The starting design was a 121-residue nanobody set against a PB1 domain-containing protein from Opisthorchiidae, possibly a single domain of a larger protein. Its CDR loops rested on a target helix and the acidic loop that follows it.

Target sequence: MPVVKIHLKLPEPKKPEVCRWTPNKPLNDLTIKDIHNRCEKMDDGTYDNYSIRWNDGTDMCLITNNDQLREAIRLQRAKIKDTEEEFSFYVEAHPPVKSAGGRPAARPR

Starting nanobody, numbered sequentially along the chain rather than by an antibody scheme: QVQLQESGGGLVQAGGSLRLSCAASGTTLSSYKMGWYRQAPGKEREFVAAIGLFGSTLYADSVKGRFTISRDNAKNTVYLQMNSLKPEDTAVYYCAVIRRGFRSKDSEGYWGQGTQVTVSS

Structure prediction before any mutation:
């Protein structure tokens, strides 16, 4: 089973977190939502918006849709020469967008 | 204005099951992380379960394997299926929008009036 390494950058003052994760599906079926769900578990649901990138050896390339995710996986796999597959993604969590949310409803005391 | 209404509580024998519902008005629940919390008499409110934007779930250790959180976007409703109920599960259960983290006691999201669950031995 391939291993995915998630490098999660959190808004300051929180330190970056890194985890290794073995998805319960083939990598060709992996989606951006799967990466989001993993990051959400890493930060205990604190954030709801993430930017996902991968390093192609020269640049940190943005992943915004599942086609780009599959291309990132294909290109990373082409560079791996041993039988142990490890795929890295660099994810930045963003603070929640300020909105009307957060106003408490009336509640019993 | 988001308003949440819990329902489905009641009196049940130990080992029994209940399904709680949380219906919303003024918003679409699928746009929010949602949670269930409970408060027993003389105790502080505690986290029970949460469901993320894309269906990830998290449970308090005391309820893992017995409780299941889910949502139905067509009905704009979040559910808590509670199986193998114990007297220790007796509490008022609250549905809430989560803003700060699944386990944060400082979350000031919207929540409803709560629904009483009483589990007798």
């Amino acid at each position: 089973m391939p291993v995915v390494k998630i490098h999660l950058k959190l808004p300051e003052p929180k330190k970056p977190e890194v985890c290794r994760w073995t998805p319960n599906k083939p990598l060709n079926d992996l989606t951006i939502k799967d990466i989001h769900n993993r990051c959400e578990k890493m930060d205990d649901g604190t954030y709801d918006n993430y930017s996902i990138r991968w390093n192609d050896g020269t640049d940190m390339c943005l992943i915004t849709n599942n086609d780009q995710l599959r291309e990132a996986i294909r290109l990373q796999r082409a560079k791996i020469k041993d039988t142990e597959e490890e795929f890295s993604f660099y994810v930045e969590a963003h603070p929640p967008v300020k909105s009307a949310g957060g106003r408490p409803a009336a509640r019993p005391r | 204005q988001v308003q949440l209404q819990e329902s489905g509580g009641g009196l049940v024998q130990a080992g029994g099951s209940l399904r709680l519902s949380c219906a919303a008005s003024g918003t679409t629940l699928s746009s929010y992380k949602m949670g269930w919390y409970r408060q027993a008499p003389g105790k502080e409110r505690e986290f029970v379960a949460a469901i993320g934007l894309f269906g990830s779930t998290l449970y308090a250790d005391s309820v893992k394997g017995r409780f299941t959180i889910s949502r139905d976007n067509a009905k704009n409703t979040v559910y808590l299926q509670m199986n193998s109920l114990k007297p220790e599960d007796t509490a008022v259960y609250y549905c809430a929008v989560i803003r700060r983290g699944f386990r944060s006691k400082d979350s000031e999201g919207y929540w409803g009036q709560g629904t009483q669950v009483t589990v007798s031995s």

Every structure and every effect described here came from computation, not from measurement.

In CDR2, the binder's F54 packed against target K33 and H36, S56 met N37 and E40, and L53 lay on D48. The binder's own K33, in CDR1, hydrogen-bonded to the backbone of target G45. From CDR3, F102 covered target E40, D44 and G45, while R103 formed a salt bridge with D44. Binder Y94, Y110 and W111 touched the target's C-terminal tail.

The first design carried G101E, at a CDR3 glycine that grazed target D44, G45 and T46. With this replacement, the binder was predicted to bind worse, and no reliable pose emerged. A glutamate here may have been crowded by the target loop and repelled by D44.

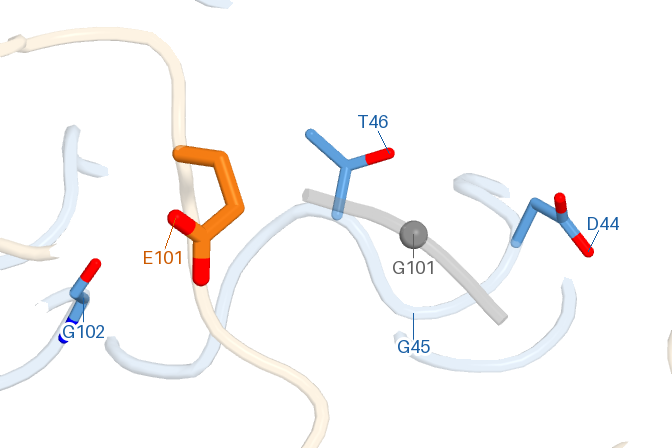
G101E laid onto the earlier pose near target D44, G45 and T46, with the old side chain gray, the new one orange and target residues blue. Throughout, dashed lines are the polar contacts of just the one model drawn; only those that persist from model to model count as bonds in the text.

R99T shortened a CDR3 arginine that only brushed target T46, G101 and G102. Modeling suggested that the binder retained its affinity. The threonine lightly touched target A100, so one marginal contact had apparently been traded for another. The starting design remained the current lead.

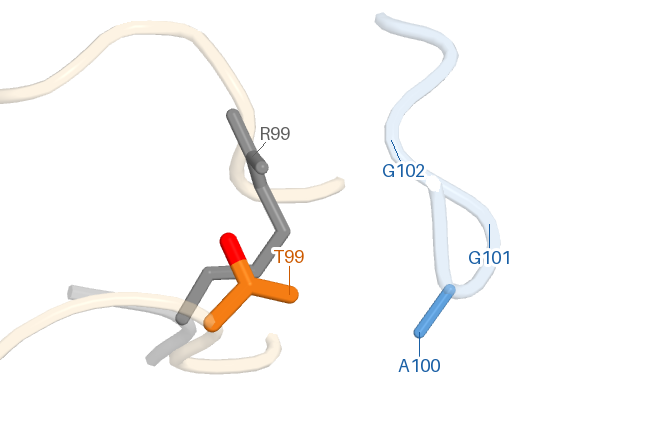
R99T beside target A100, G101 and G102.

K33R/L53G/L58D altered the binder lysine bonded to target G45, the leucine lying on D48 and a second CDR2 leucine at the edge of D44. Relative to the current lead, predicted binding deteriorated, and the complex could not be modeled with confidence. Lost packing, a bulkier cation or an added acid near D44 could each have contributed.

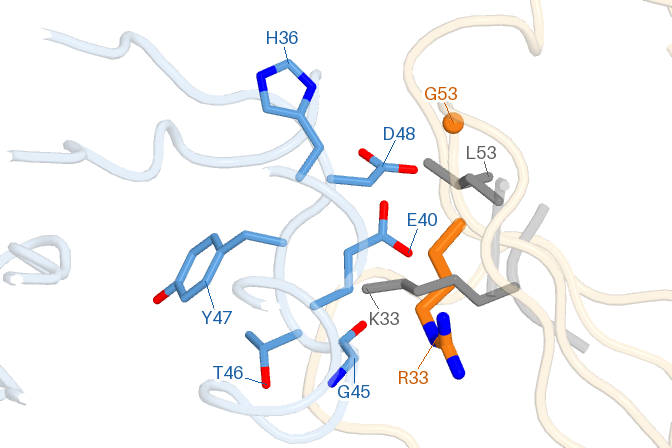
K33R and L53G with target H36, E40 and G45 through D48.

F54R replaced the ring that packed on target K33 and H36, at a position whose backbone bonded to N37. The target was expected to be held more weakly, and the binder's placement became uncertain. A flat, neutral ring can lie against lysine and histidine side chains, whereas arginine probably fitted less well and brought a positive charge near target K33.

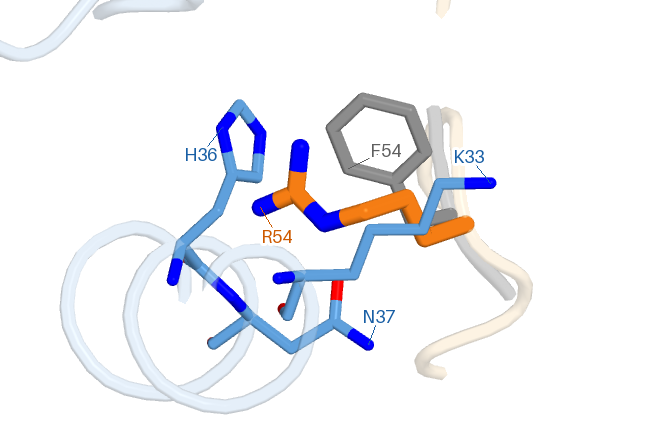
F54R laid onto the earlier pose against target K33, H36 and N37.

T57S removed a methyl group from a CDR2 residue in faint contact with target K41. The modeled variant seemed no different as a binder. Serine kept the same faint contact, suggesting that the methyl contributed little, and the replacement was not retained.

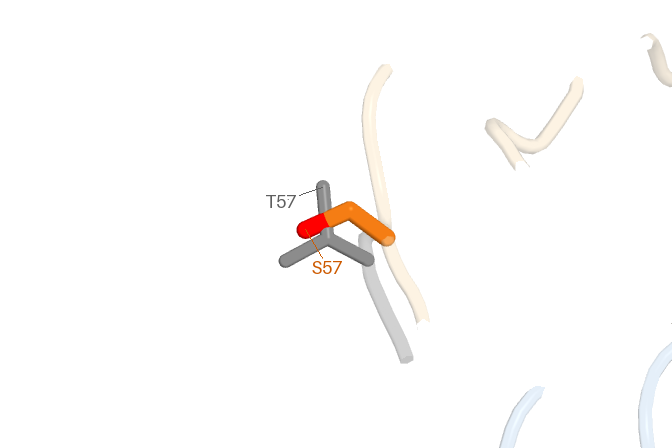
T57S, with no target residue close enough to be drawn.

I98V trimmed a CDR3 residue that had no stable contact with the target. The binder ended up with far better predicted binding. Valine made no stable contact either, but new hydrogen bonds ran from the backbone of binder L53 to target E40 and from that of F102 to D44. The smaller side chain may have let the binding loops settle more favorably, an indirect effect. This design became the current lead.

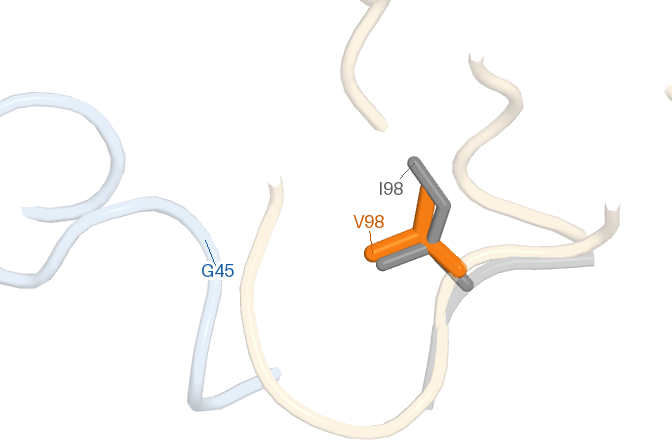
I98V with target G45.

G52R introduced a long side chain at a CDR2 glycine that skimmed target E40. Modeling suggested a large loss of affinity and gave no dependable pose. Although arginine might seem a natural partner for E40, there was probably no room for it next to the bond between that glutamate and the binder's L53 backbone.

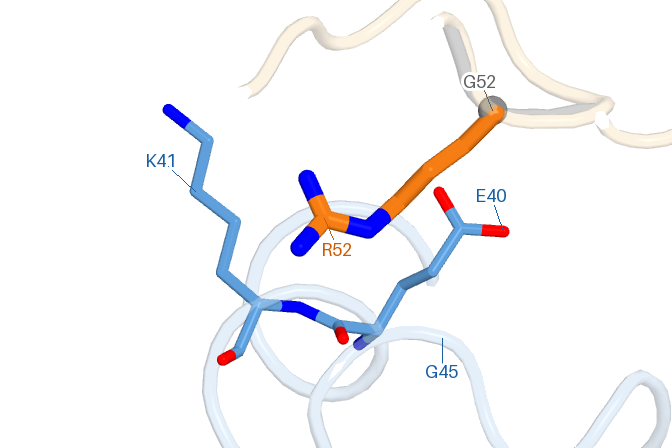
G52R laid onto the earlier pose near target E40, K41 and G45.

G101W returned to the binder glycine bordering target D44, G45 and T46. Against the current lead, computed binding fell sharply, and the binder found no well-defined position. Both an acid and a neutral aromatic had now fared poorly here, which pointed to limited space, or a backbone shape requiring glycine, more than to charge alone.

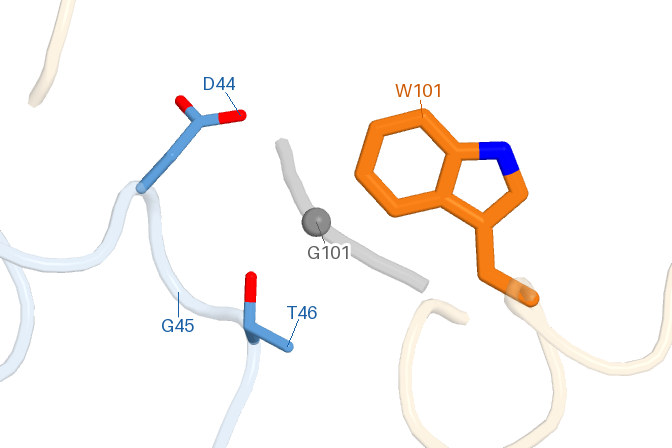
G101W laid onto the earlier pose beside target D44, G45 and T46.

K33R/F54Q/F102D changed three contact residues together. In the current lead, binder K33 bonded to the backbones of target G45 and Y47 and paired with D48, F54 lay on target K33 and H36, and F102 covered E40, D44 and G45. The predicted hold on the target was far weaker, with no trustworthy model of the complex. Removing both rings and placing an aspartate among acids were plausible causes, though the individual effects could not be separated.

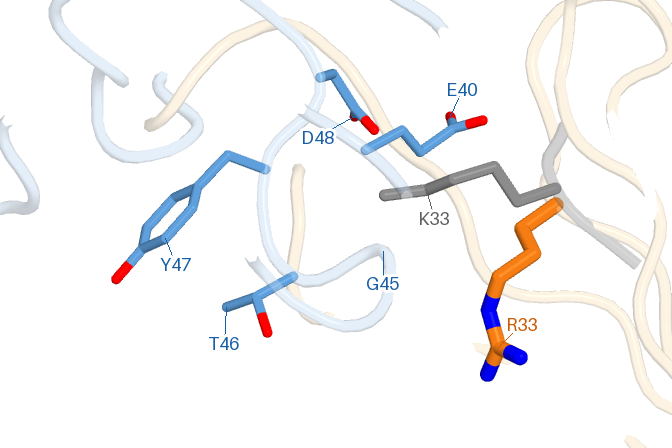
K33R laid onto the earlier pose with target E40 and G45 through D48.

S56G removed a CDR2 side chain that packed on target N37 but, in the current lead, no longer hydrogen-bonded to E40. In the model, this variant appeared to be a stronger binder. Glycine only grazed N37, and the pose shifted so that binder L58 packed on target K41, while binder K33 lost its bond to Y47 and Y110 left target A105. The extra room or flexibility may have helped CDR2 sit on the helix. The current lead now carried S56G/I98V.

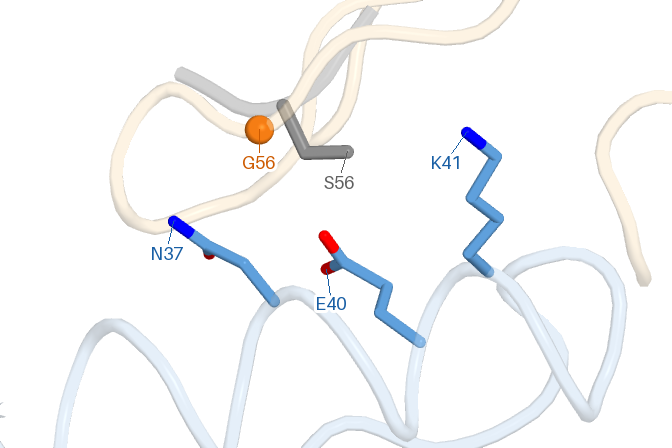
S56G near target N37, E40 and K41.

R99E reversed the charge of a binder arginine that by now packed on target R103 and P104 and bonded to the R103 backbone. The binder was predicted to end up binding worse. Glutamate bonded to the backbone of target A100 instead, and the pose moved: binder F54 left target K33 for E40 and Y50, and the G56 backbone bonded to N37. Since threonine had been tolerated earlier, either the acid was unsuitable or the arginine had become more useful in the newer pose.

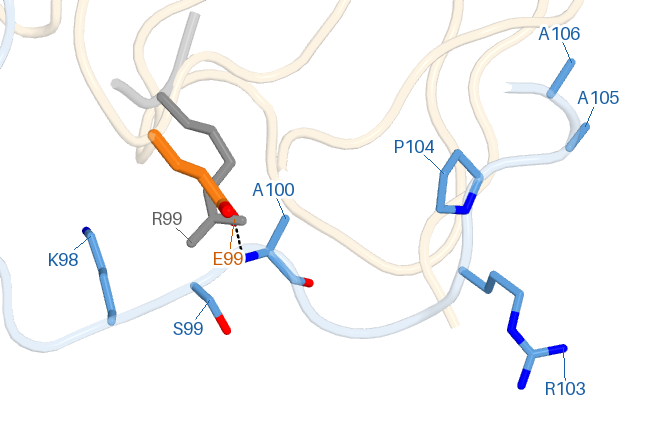
R99E with target K98 through A100 and R103 through A106.

G56S/R100G/E108P restored the serine at a position skirting target N37, removed a CDR3 arginine that brushed T46, and put proline at a site with no lasting target contact. Modeling suggested that the binder lost affinity. S56 packed on N37 and bonded to E40, G100 lightly touched D44 through T46, and P108 stayed clear. As the pose changed, binder K33 stopped packing on G45 and L53 lost its bond to E40. The result agreed with a preference for glycine at 56, but the other replacements could also have been responsible.

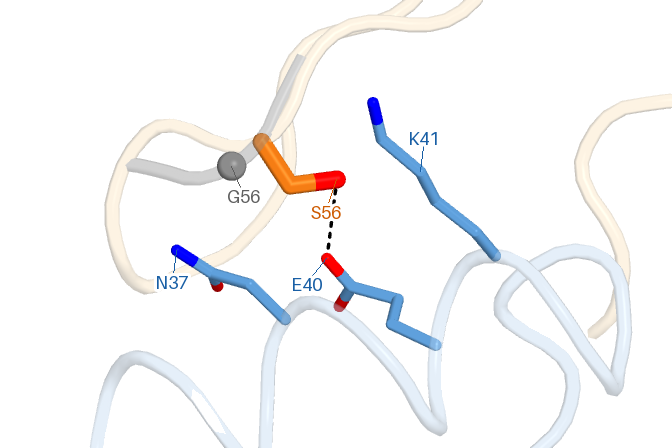
G56S near target N37, E40 and K41.

S31T added a methyl group to a CDR1 residue that did not consistently reach the target. Predicted binding persisted essentially unchanged. Threonine likewise made no regular contact, as suited a position outside the interface, and the current lead stood.

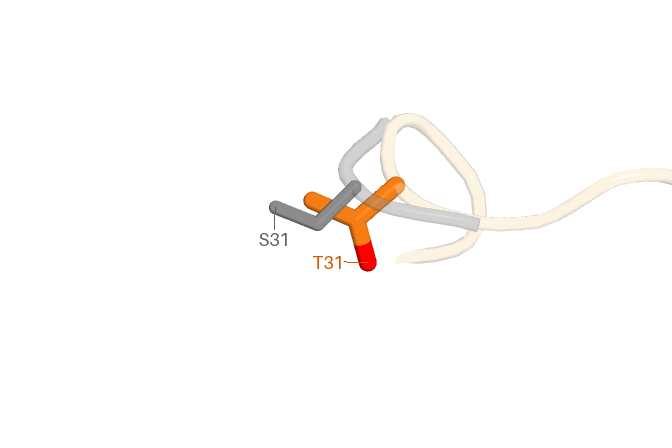
S31T, with no target residue near enough to be shown.

G55E/T57F/V97P enlarged two CDR2 residues lying lightly against target N37 and K41, respectively, and replaced a CDR3 valine that packed on target P104. The target was expected to be held far more weakly, and no convincing pose was obtained. Crowding at the helix, loss of a flexible glycine or distortion of the CDR3 base by proline might each explain this.

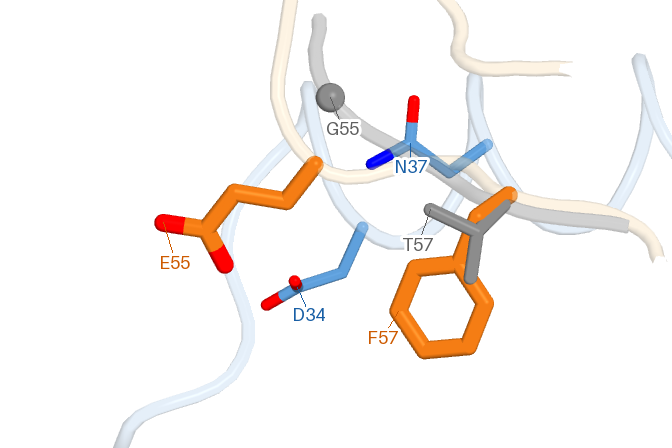
G55E and T57F laid onto the earlier pose near target D34 and N37.

L58E placed an acid at the binder leucine that packed on target K41. The modeled variant was seemingly a weaker binder. Glutamate kept the packing and added a salt bridge to K41, while the pose shifted and the binder's G56 backbone bonded to N37. These contacts did not explain the loss. Possibly the ion pair failed to repay the cost of shedding water, or the acid lay too near target D44.

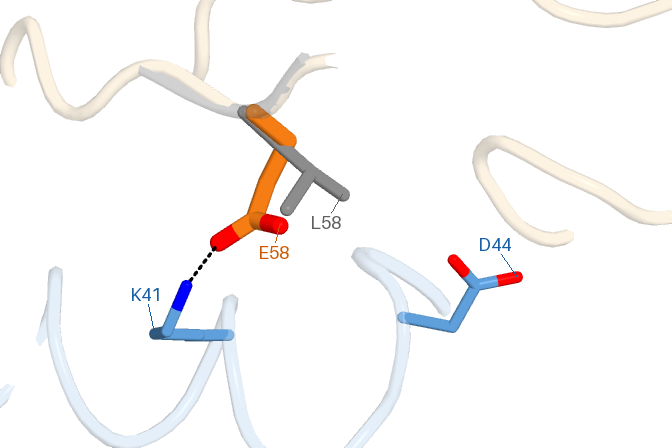
L58E with target K41 and D44.

L29I/Y32K/S107N changed a CDR1 leucine without stable target contact, a CDR1 tyrosine that grazed target R103, and a CDR3 serine that grazed target R107. Together, these replacements left the binder with better predicted binding. The pose shifted, but none of the new residues touched the target consistently, so the contacts offered no clear reason and no single replacement could be credited. This design became the current lead.

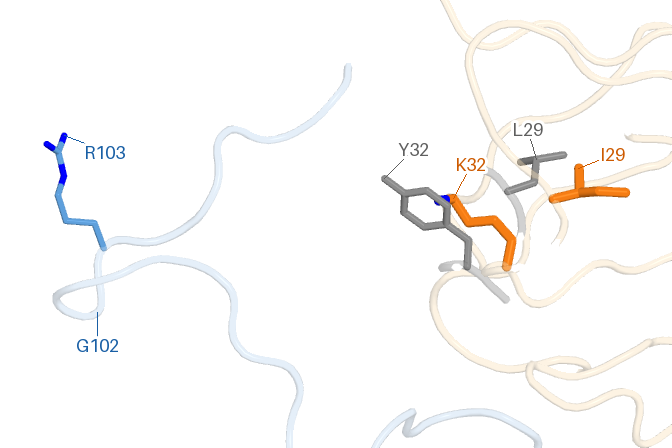
Y32K and L29I with target G102 and R103.

The best design overall was therefore L29I/Y32K/S56G/I98V/S107N, which had a confidently modeled interface and was predicted to bind far better than the starting nanobody.

Final sequence: QVQLQESGGGLVQAGGSLRLSCAASGTTISSKKMGWYRQAPGKEREFVAAIGLFGGTLYADSVKGRFTISRDNAKNTVYLQMNSLKPEDTAVYYCAVVRRGFRSKDNEGYWGQGTQVTVSS

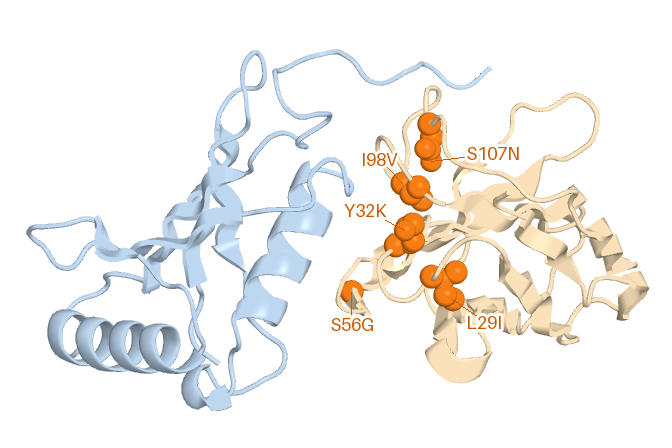
The final complex, with the target pale blue, the binder pale orange and side chains that differ from the start as orange spheres.

On this target, the predictions favored a binder spanning the helix face from K33 to E40 and the loop from D44 to D48. In the final model, the binder's lysine at 33 bonded to the G45 backbone and paired with D48, and its leucine at 53 packed on D48 while bonding to E40 through its backbone. Phenylalanine at 54 covered target K33 and H36, and phenylalanine at 102 covered E40, D44 and G45. The backbones of binder F102 and R103 bonded to D44, on which R103 also packed, and that of R100 bonded to T46. Of these side chains, only F54 was tested alone, so the case for the others rested largely on their contacts.

Around this core, the predictions favored small residues: glycine at binder positions 52, 56 and 101, and valine over isoleucine at 98. Conservative changes at 31 and 57 made little difference. They disfavored large side chains at 52 and 101, arginine in place of F54, and glutamate at 58, 99 or 101, even where a complementary charge lay nearby. The modeled gains came from keeping the central contact residues and adjusting those around them, apparently allowing the loops to fit the target better.